Scientist: An arginine projecting from a helix is the most distinctive residue at this site on flavodoxin, a small electron carrier, here from Eubacteriales. The binder is an antibody Fv.

The target sequence is: MSKTILVLTGSPRQGGNSDLMAEAFIQGAQSQGHRILRFDAGRKKVTGCVACKTCFSTGHPCSYQDDFEEFASCLRQADTLAIFTPLYWFSFPAQVKAAIDRMYSFFCSGTKLPVKESFMVICCELPDPSACDGAVTTYHKIADIMKWEDRGHIVVPGVGEPGDVLRTPAVDGMRRIGEAI

The starting design is: VH: DVQLQESGPSLVKPSQTLSLTCSVTGDSIDRQYWSWIRKFPGNRLEYMGYVISSEYTYYNPSLKSRISITRDTSKNQYYLDLNSVTTEDTATYYCANENLDYWGQGTLVTVSA VL: DIVLTQSPATLSVTPGNSVSLSCRASQSVQVLLHWYQQKSHESPRLLIKYASELESGIPSRFRGRGRGTRFRLSINSVETEDFGMYFCQQDAQMPYTFGGGTKLEIK

Modelled complex:
């Protein structure tokens, strides 16, 4: 059955390790006829939620308008949320977290998102995958509170320079996950 | 195609360092993860760790303070050092590539007084 | 660590009959689960990668299936060369882990 998959990326640069993994997943998913929506948060202007509680007061998901409008539009179409992000300071890059924070607008408005399932892939320069534990825990709590079917997480450690991930089995793994989604 | 071969002592005394070499032919070790795995008596397999470069290694937390994996790209070899061994480290040691689809023959290392 | 639990520990079979081995993961590994065969005095041999993809050179009587936490390896019409140990292995998260193995032996 064909799905609409929203790929949320966190790399600030095109061609980074998490970006390459996302591209491999997309290739696998597209080979099976799935529709891909992509939001590259690390290269967008998305500010954090300021808890003003004026969501949808202007007819938009947030009264403070920036690139979250695009992400919100993607979320309202997606069956699957796939997060591909590097680790910055033991957590998500700021722009990824800002986009996630702004989903509060859907709680405030009572708007149900069509997203049914999610997973996360995170990479880090440090060789010890436990460096990602904070981000991993946060992701799972988000999936739980959103009531998404959590397909799990994958940590790819030891990739510091752009392209290092090509030296790992992760790229092949991402393509296979895309093919099986 | 890719071939891996382990070499080193078959007997090591307790408290000493177990040191093994993996020689790789048919591919450059500069490009991939290169792994060590061991198989204990009783058929339990344990992934020990990998090396990409001197600054990027992974060690199984069960071995962290005792293990070092290094490489020498000019010899196309990578190495295992396991410090302070005990009889519980008696196992067959394998080197393998990142996908674990090419394995060495394995070398039995016995830790005994 | 992701624990892989294989069952049964030993499986006795007459050549020509079919068998199925199971591997259960303590948390989702999606399709990042692989199957190995190891015969006496040999290195592990990759049979199935990514849960269901037959490795080049492996006979078509081997078939893998599953995703998430539950996986099976099937051997249709077991041949005498198939006896030995079978291990599942995950590479979804470090450390990579192996199942405890299933011994396939002649009945």
């Amino acid at each position: 059955m064909s799905k609409t998959i929203l790929v949320l990326t966190g790399s600030p640069r095109q061609g980074g390790n998490s970006d390459l993994m996302a591209e491999a997943f997309i290739q696998g998913a597209q080979s099976q006829g799935h529709r891909i929506l992509r939001f590259d948060a690390g290269r967008k202007k998305v500010t954090g939620c300021v808890a003003c509680k004026t969501c949808f007061s202007t007819g938009h998901p947030c009264s403070y308008q920036d690139d979250f409008e695009e992400f919100a539009s993607c979320l309202r179409q997606a069956d699957t949320l796939a997060i591909f992000t590097p680790l910055y300071w033991f957590s998500f890059p700021a722009q990824v977290k800002a986009a996630i924070d702004r989903m509060y607008s859907f709680f405030c408005s009572g708007t149900k998102l069509p997203v049914k399932e999610s997973f996360m892939v995170i990479c880090c320069e440090l060789p010890d995958p436990s460096a990602c534990d904070g981000a991993v825990t946060t992701y799972h709590k988000i999936a739980d509170i959103m009531k998404w079917e959590d397909r799990g997480h994958i940590v790819v450690p030891g990739v510091g320079e752009p392209g290092d991930v090509l030296r790992t089995p992760a790229v092949d793994g991402m393509r296979r996950i895309g093919e099986a989604i | 195609d890719v071939q891996l071969q382990e070499s080193g002592p078959s007997l090591v005394k307790p408290s000493q360092t177990l040191s093994l070499t993996c020689s790789v032919t048919g591919d450059s070790i500069d490009r991939q993860y290169w792994s060590w795995i061991r198989k204990f008596p009783g058929n339990r397999l344990e992934y020990m760790g990998y090396v990409i470069s001197s600054e990027y290694t992974y060690y199984n937390p069960s071995l962290k303070s005792r293990i070092s994996i290094t490489r020498d790209t000019s010899k196309n070899q990578y190495y295992l050092d396991l410090n302070s061994v005990t009889t519980e480290d008696t196992a067959t040691y394998y080197c393998a590539n990142e996908n674990l689809d090419y394995w060495g023959q394995g070398t039995l290392v016995t830790v005994s007084a | 660590d992701i624990v892989l639990t294989q069952s049964p520990a030993t499986l006795s079979v007459t050549p020509g009959n079919s068998v199925s081995l199971s591997c259960r993961a303590s948390q989702s590994v999606q399709v990042l689960l692989h199957w190995y065969q190891q015969k006496s005095h040999e290195s592990p041999r990759l049979l199935i990668k990514y849960a269901s993809e037959l490795e080049s050179g492996i006979p078509s009587r081997f078939r893998g299936r599953g995703r998430g936490t539950r996986f099976r390896l099937s051997i249709n019409s077991v041949e005498t060369e198939d006896f030995g140990m079978y291990f599942c292995q995950q590479d979804a998260q470090m450390p990579y882990t192996f199942g405890g193995g299933t011994k396939l032996e002649i009945k």

How do they meet?

Colleague: The light chain covers that arginine, R176, its helix and the strand around H153. The heavy chain reaches the loops near P127 and T168. Binder residues carry H: or L:, target residues have no prefix, and numbering is sequential along each chain. All structures and binding effects here come from computation, not measurement.

Scientist: Is the L:L32G mutant a tighter or a looser binder than the starting design?

Colleague: Much looser, by prediction. L:L32, in CDR-L1, rests against I154, G173 and I177, where strand meets helix. Glycine removes the side chain covering that nonpolar patch, which probably explains the loss, though the mutant has no reliable pose.

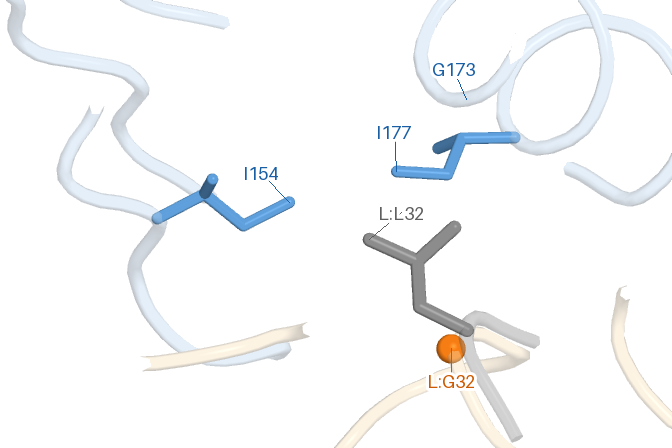
L:L32G is laid onto the earlier pose near I154, G173 and I177, with the old side chain gray, the new residue orange and target residues blue. Each close-up shows one of several predicted models, with close polar atoms joined by dashes; the discussion ignores those that don't recur across predictions.

Scientist: With H:Y56V, L:Y50I, L:A92V and L:Y96V, would the binder hold on more firmly?

Colleague: No, far less firmly in the prediction, with no trustworthy pose. H:Y56 hydrogen-bonds to E125 and L:Y50 lies across D172, G173 and R176, while L:A92 and L:Y96 only graze the target. Losing broad rings to short, branched side chains may be costly, but no single substitution can be blamed.

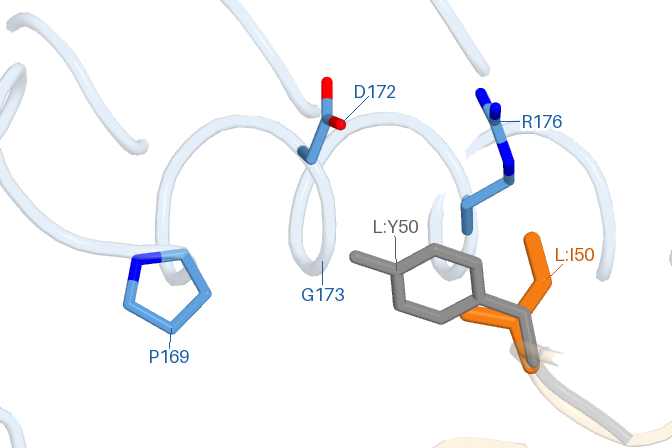
L:Y50I is laid onto the earlier pose beside P169, D172, G173 and R176.

Scientist: Is binding preserved with L:L32R?

Colleague: No, predicted binding drops sharply, and the pose is uncertain. Arginine brings length and charge to the patch leucine covers at I154, G173 and I177. Together with glycine, this suggests the spot needs a fitted hydrophobic side chain.

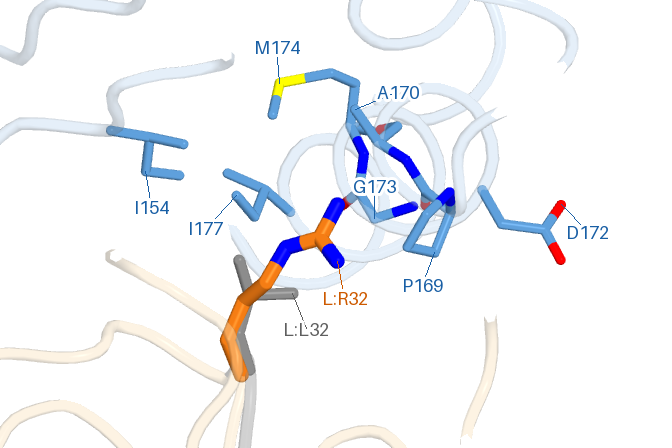
L:L32R is laid onto the earlier pose near I154, G173 and I177.

Scientist: Suppose H:I52V and L:A92F are introduced. What happens?

Colleague: Binding is predicted to weaken. H:I52 brushes G158 and R167, and L:A92 brushes I154 and V155. A phenyl ring might crowd the strand, but without a dependable pose or separate mutants, that is a guess.

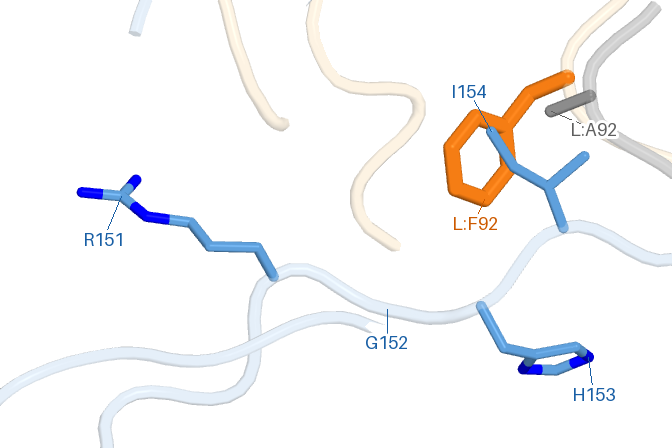
L:A92F is shown with R151, G152, H153 and I154.

Scientist: Where does L:E53T land relative to the starting design?

Colleague: Above it in predicted binding, so it becomes the best design so far. In CDR-L2, L:E53 forms a salt bridge with R176, whereas threonine hydrogen-bonds to that arginine and nestles against it. Exposed salt bridges often gain little over contact with water, so a compact polar neighbor may serve better.

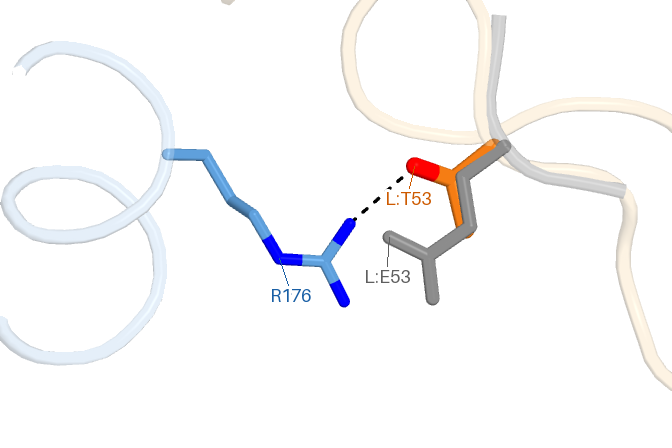
L:E53T is shown with R176.

Scientist: Can you tell me whether H:D30S, H:Y56F, H:T57G and L:L32P together improve or worsen binding?

Colleague: They worsen it greatly in the model, leaving no credible pose. In the best design so far, H:D30 makes a backbone hydrogen bond with R167, H:Y56 leans on P127 and H:T57 skims it. Proline displaces the leucine at I154, G173 and I177 and constrains the backbone. Earlier results make it a suspect, though it isn't isolated.

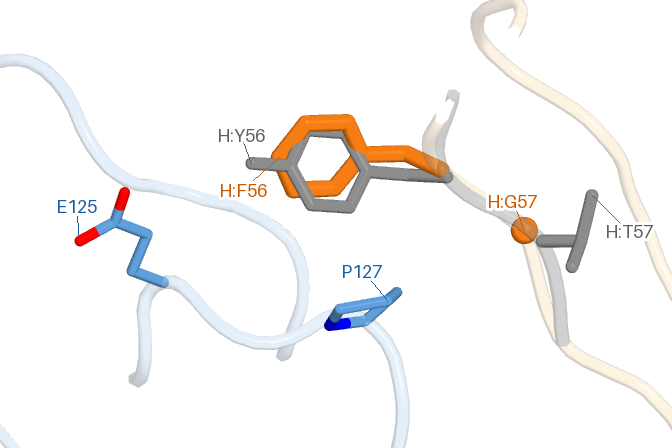
H:Y56F and H:T57G are laid onto the earlier pose near E125 and P127.

Scientist: Does H:N99D make a tighter or a looser binder?

Colleague: A far looser one, as computed, with no clear pose. H:N99, in CDR-H3, hardly reaches P169, so its contacts don't explain this. An extra negative charge beside H:E98 may be unwelcome.

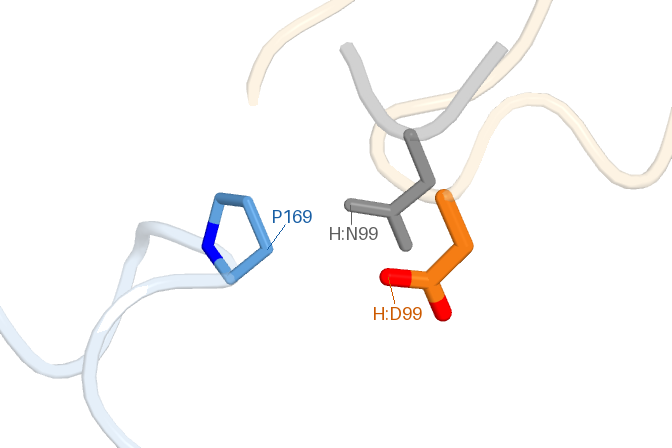
H:N99D is shown with P169.

Scientist: Would L:Q93N hold the target more firmly?

Colleague: Yes, much more firmly by prediction, and it is carried forward. In CDR-L3, L:Q93 lies against H153 and hydrogen-bonds to it. Asparagine, one carbon shorter, bonds to the backbone of H153 and V155, so its amide seems well placed for the strand's edge. Elsewhere, H:I52 meets R167 and H:Y56 bonds to D164, while contacts fade between H:Y58 and P129, L:V31 and R176, and L:L32 and I154.

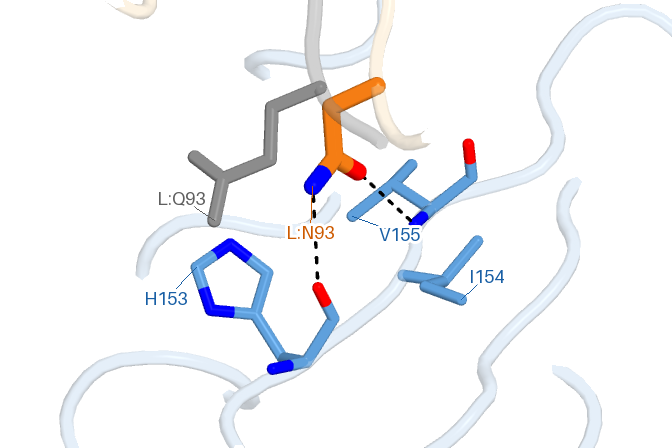
L:Q93N is shown with H153, I154 and V155.

Scientist: Does binding survive L:Y96T?

Colleague: Yes, predicted binding is essentially preserved, and the tyrosine stays. It only grazes P169, and threonine makes no lasting contact, so the ring appears dispensable. L:Y50 gains contact with D172 and G173, while the new H:I52 and H:Y56 interactions disappear.

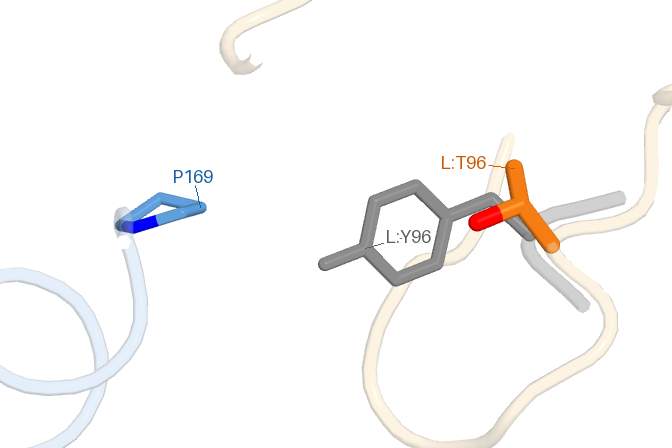
L:Y96T is shown with P169.

Scientist: Suppose we introduce H:Y56R and H:N99S?

Colleague: Binding is expected to improve, and both are kept. In CDR-H2, H:Y56 bonds to D164 and lies against it and R167. Arginine instead hydrogen-bonds to the backbone of E125, and a long donor plausibly suits that acidic loop. Neither asparagine nor serine at H:99 holds a steady contact. L:V31 and L:Y50 also gain packing on the helix, so the credit can't be divided.

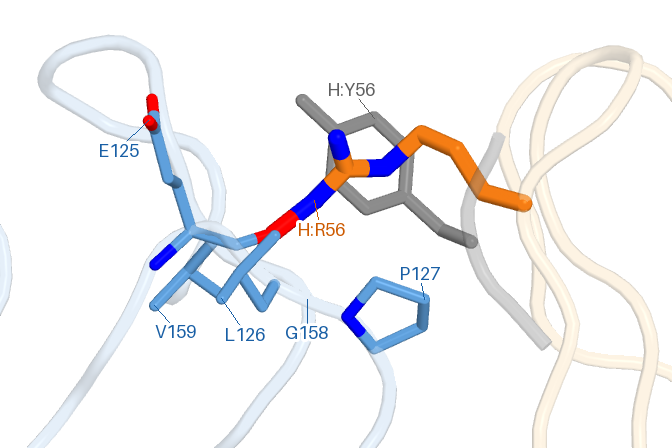
H:Y56R is shown near E125, P127 and G158, with the old binder laid onto the new pose.

Scientist: Where does a mutant with H:Q32H, H:Y33N, H:T57A and H:Y58W land?

Colleague: Above the best design so far in predicted binding, and all are carried forward. H:Y58 touches P129, whereas tryptophan spreads over P127, D128 and P129; proline rings make good partners for aromatic faces. H:33 shifts from T168 to R167, H:32 now brushes R167, and H:57 still skims P127. H:D30 gains a backbone bond with R167 and H:I52 meets P127, although H:R71 brings a like charge near R167. The gain belongs to the group.

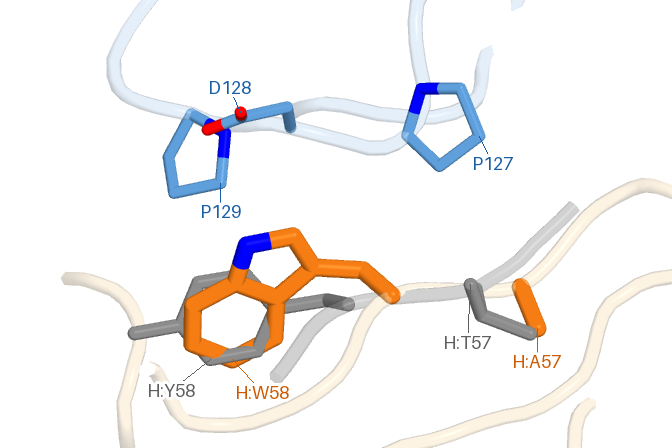
H:Y58W and H:T57A are shown with P127, D128 and P129.

Scientist: Do H:W58Y and H:E98L improve or worsen binding?

Colleague: Neither; the pair looks neutral in the prediction and isn't kept. Tyrosine covers P127, D128 and P129 just as tryptophan does, and leucine takes over glutamate's contact with T168 and P169. That suggests H:98 contributes through packing more than charge.

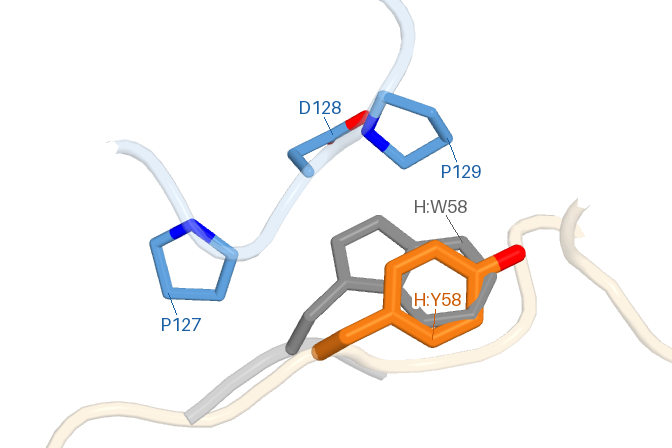
H:W58Y is shown with P127, D128 and P129.

Scientist: Is the mutant with H:R31L and H:I52L tighter or looser?

Colleague: Neither; its computed affinity roughly matches the best design so far, which stands. Either residue at H:31 only brushes R167. Leucine at H:52 keeps G158 but loses P127, while H:R56 picks up P127 and H:S53 meets R167, perhaps compensating.

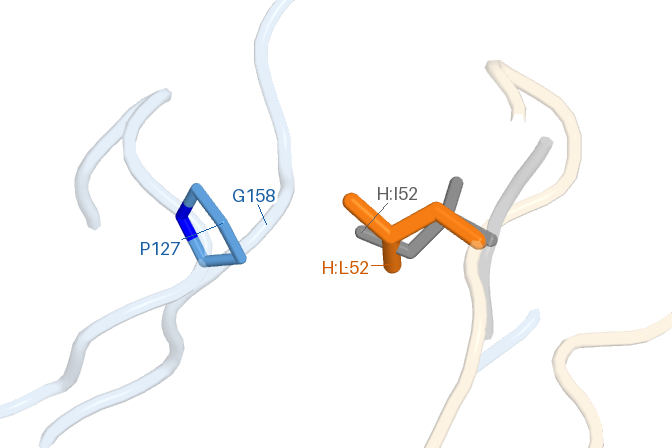
H:I52L is shown with P127 and G158.

Scientist: Would H:E98I with H:S99N give a firmer hold?

Colleague: No, about as firm as before in the model, so neither is adopted. Isoleucine only skims T168 and P169, where glutamate sits snugly, but asparagine settles against P169, which serine merely grazes. The shifts in CDR-H3 may offset each other.

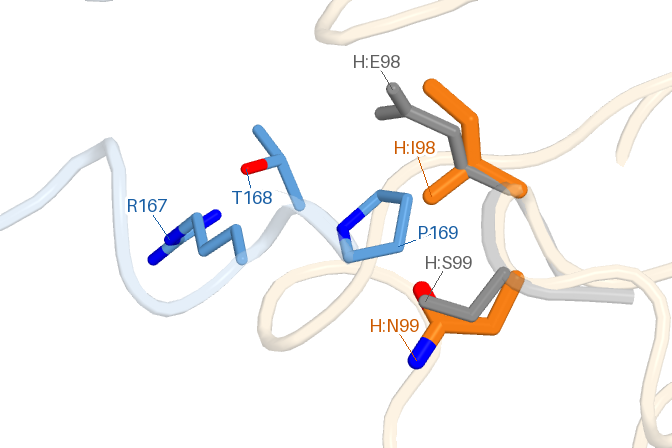
H:E98I and H:S99N are shown with R167, T168 and P169.

Scientist: Is binding preserved with L:L32K and L:Y50F?

Colleague: No, it's predicted to be reduced. Lysine keeps I177 but loses leucine's contact with I154 and G173. Phenylalanine still covers D172, G173 and R176, but lacks the hydroxyl that bonds to D172. Either loss could matter.

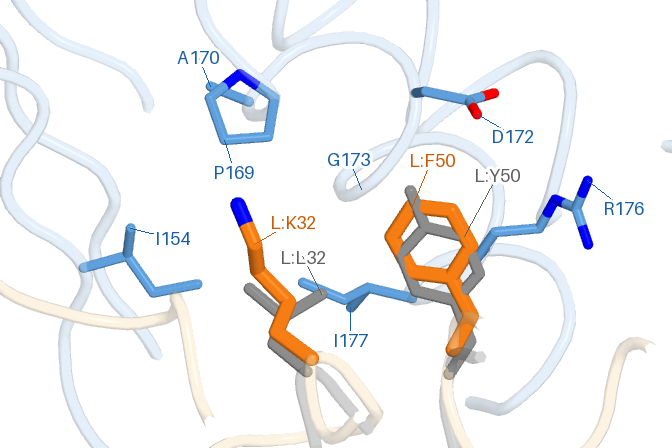
L:Y50F and L:L32K are shown near I154, D172, G173, R176 and I177.

Scientist: Suppose H:W58F is introduced alone?

Colleague: The prediction shows little change, and tryptophan stays. Phenylalanine covers the same P127, D128 and P129 stretch, though H:I52 slips off P127. A smaller aromatic ring seems enough here, so tryptophan's size alone is unlikely to explain the earlier gain.

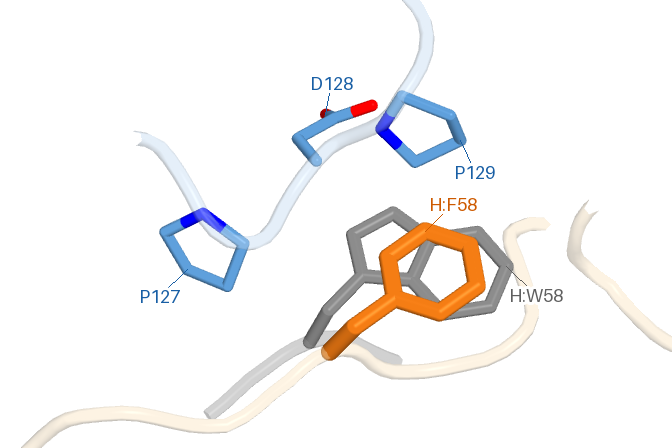
H:W58F is shown with P127, D128 and P129.

Scientist: Where does H:W58Y with L:N93S land?

Colleague: Below the best design so far in predicted binding. Tyrosine again keeps the contacts with P127, D128 and P129, but serine loses asparagine's bonds to the H153 and V155 backbone, probably being too short. H:Y50 also loses its bond to the P127 backbone. Since H:W58Y appears in a neutral mutant too, L:N93S is the likelier cause.

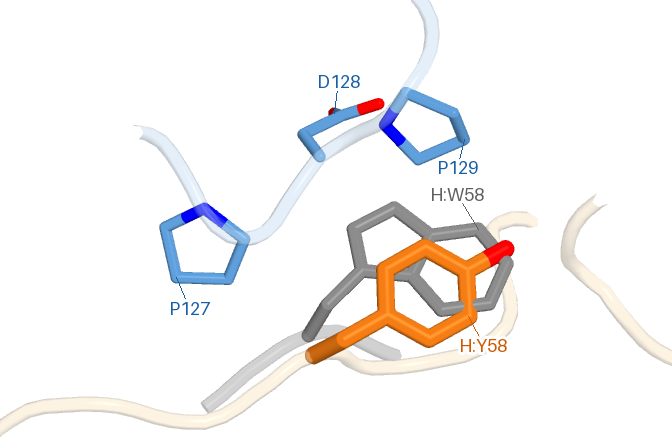
H:W58Y is shown with P127, D128 and P129.

Scientist: Which design is best overall?

Colleague: The one carrying H:Q32H, H:Y33N, H:Y56R, H:T57A, H:Y58W, H:N99S, L:E53T and L:Q93N. It is predicted to bind far better than the start, with a confidently modelled interface.

Its sequence is: VH: DVQLQESGPSLVKPSQTLSLTCSVTGDSIDRHNWSWIRKFPGNRLEYMGYVISSERAWYNPSLKSRISITRDTSKNQYYLDLNSVTTEDTATYYCANESLDYWGQGTLVTVSA VL: DIVLTQSPATLSVTPGNSVSLSCRASQSVQVLLHWYQQKSHESPRLLIKYASTLESGIPSRFRGRGRGTRFRLSINSVETEDFGMYFCQQDANMPYTFGGGTKLEIK

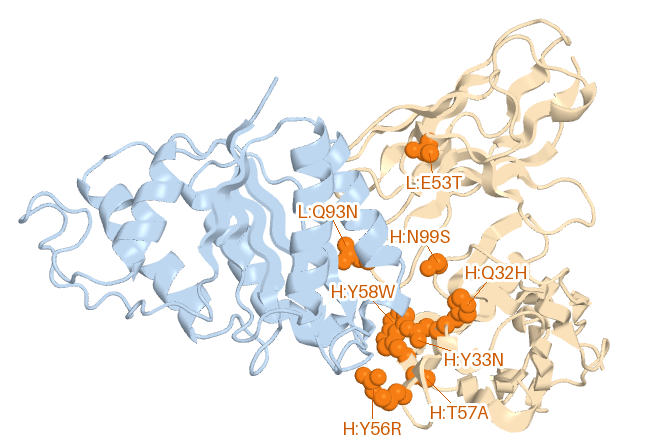
The whole final complex has the target pale blue, the binder pale orange and side chains that differ from the start as orange spheres.

Scientist: So what does this target want from a binder?

Colleague: On the light chain, the predictions favor asparagine at L:93 for the backbone of H153 and V155, and leucine at L:32 over I154, G173 and I177, with L:V31 alongside. Along the helix they favor the tyrosine at L:50, whose hydroxyl reaches D172, and threonine over glutamate at L:53, beside R176.

On the heavy chain, they favor an aromatic ring at H:58 across P127 to P129, and a side chain at H:98 that packs against T168 and P169, charged or not. Arginine at H:56, bonding to the E125 backbone, and asparagine at H:33, against R167, are supported only in combination with other substitutions.

They argue against aspartate at H:99, probably against serine at L:93, and most consistently against putting glycine or a charged side chain in place of L:L32.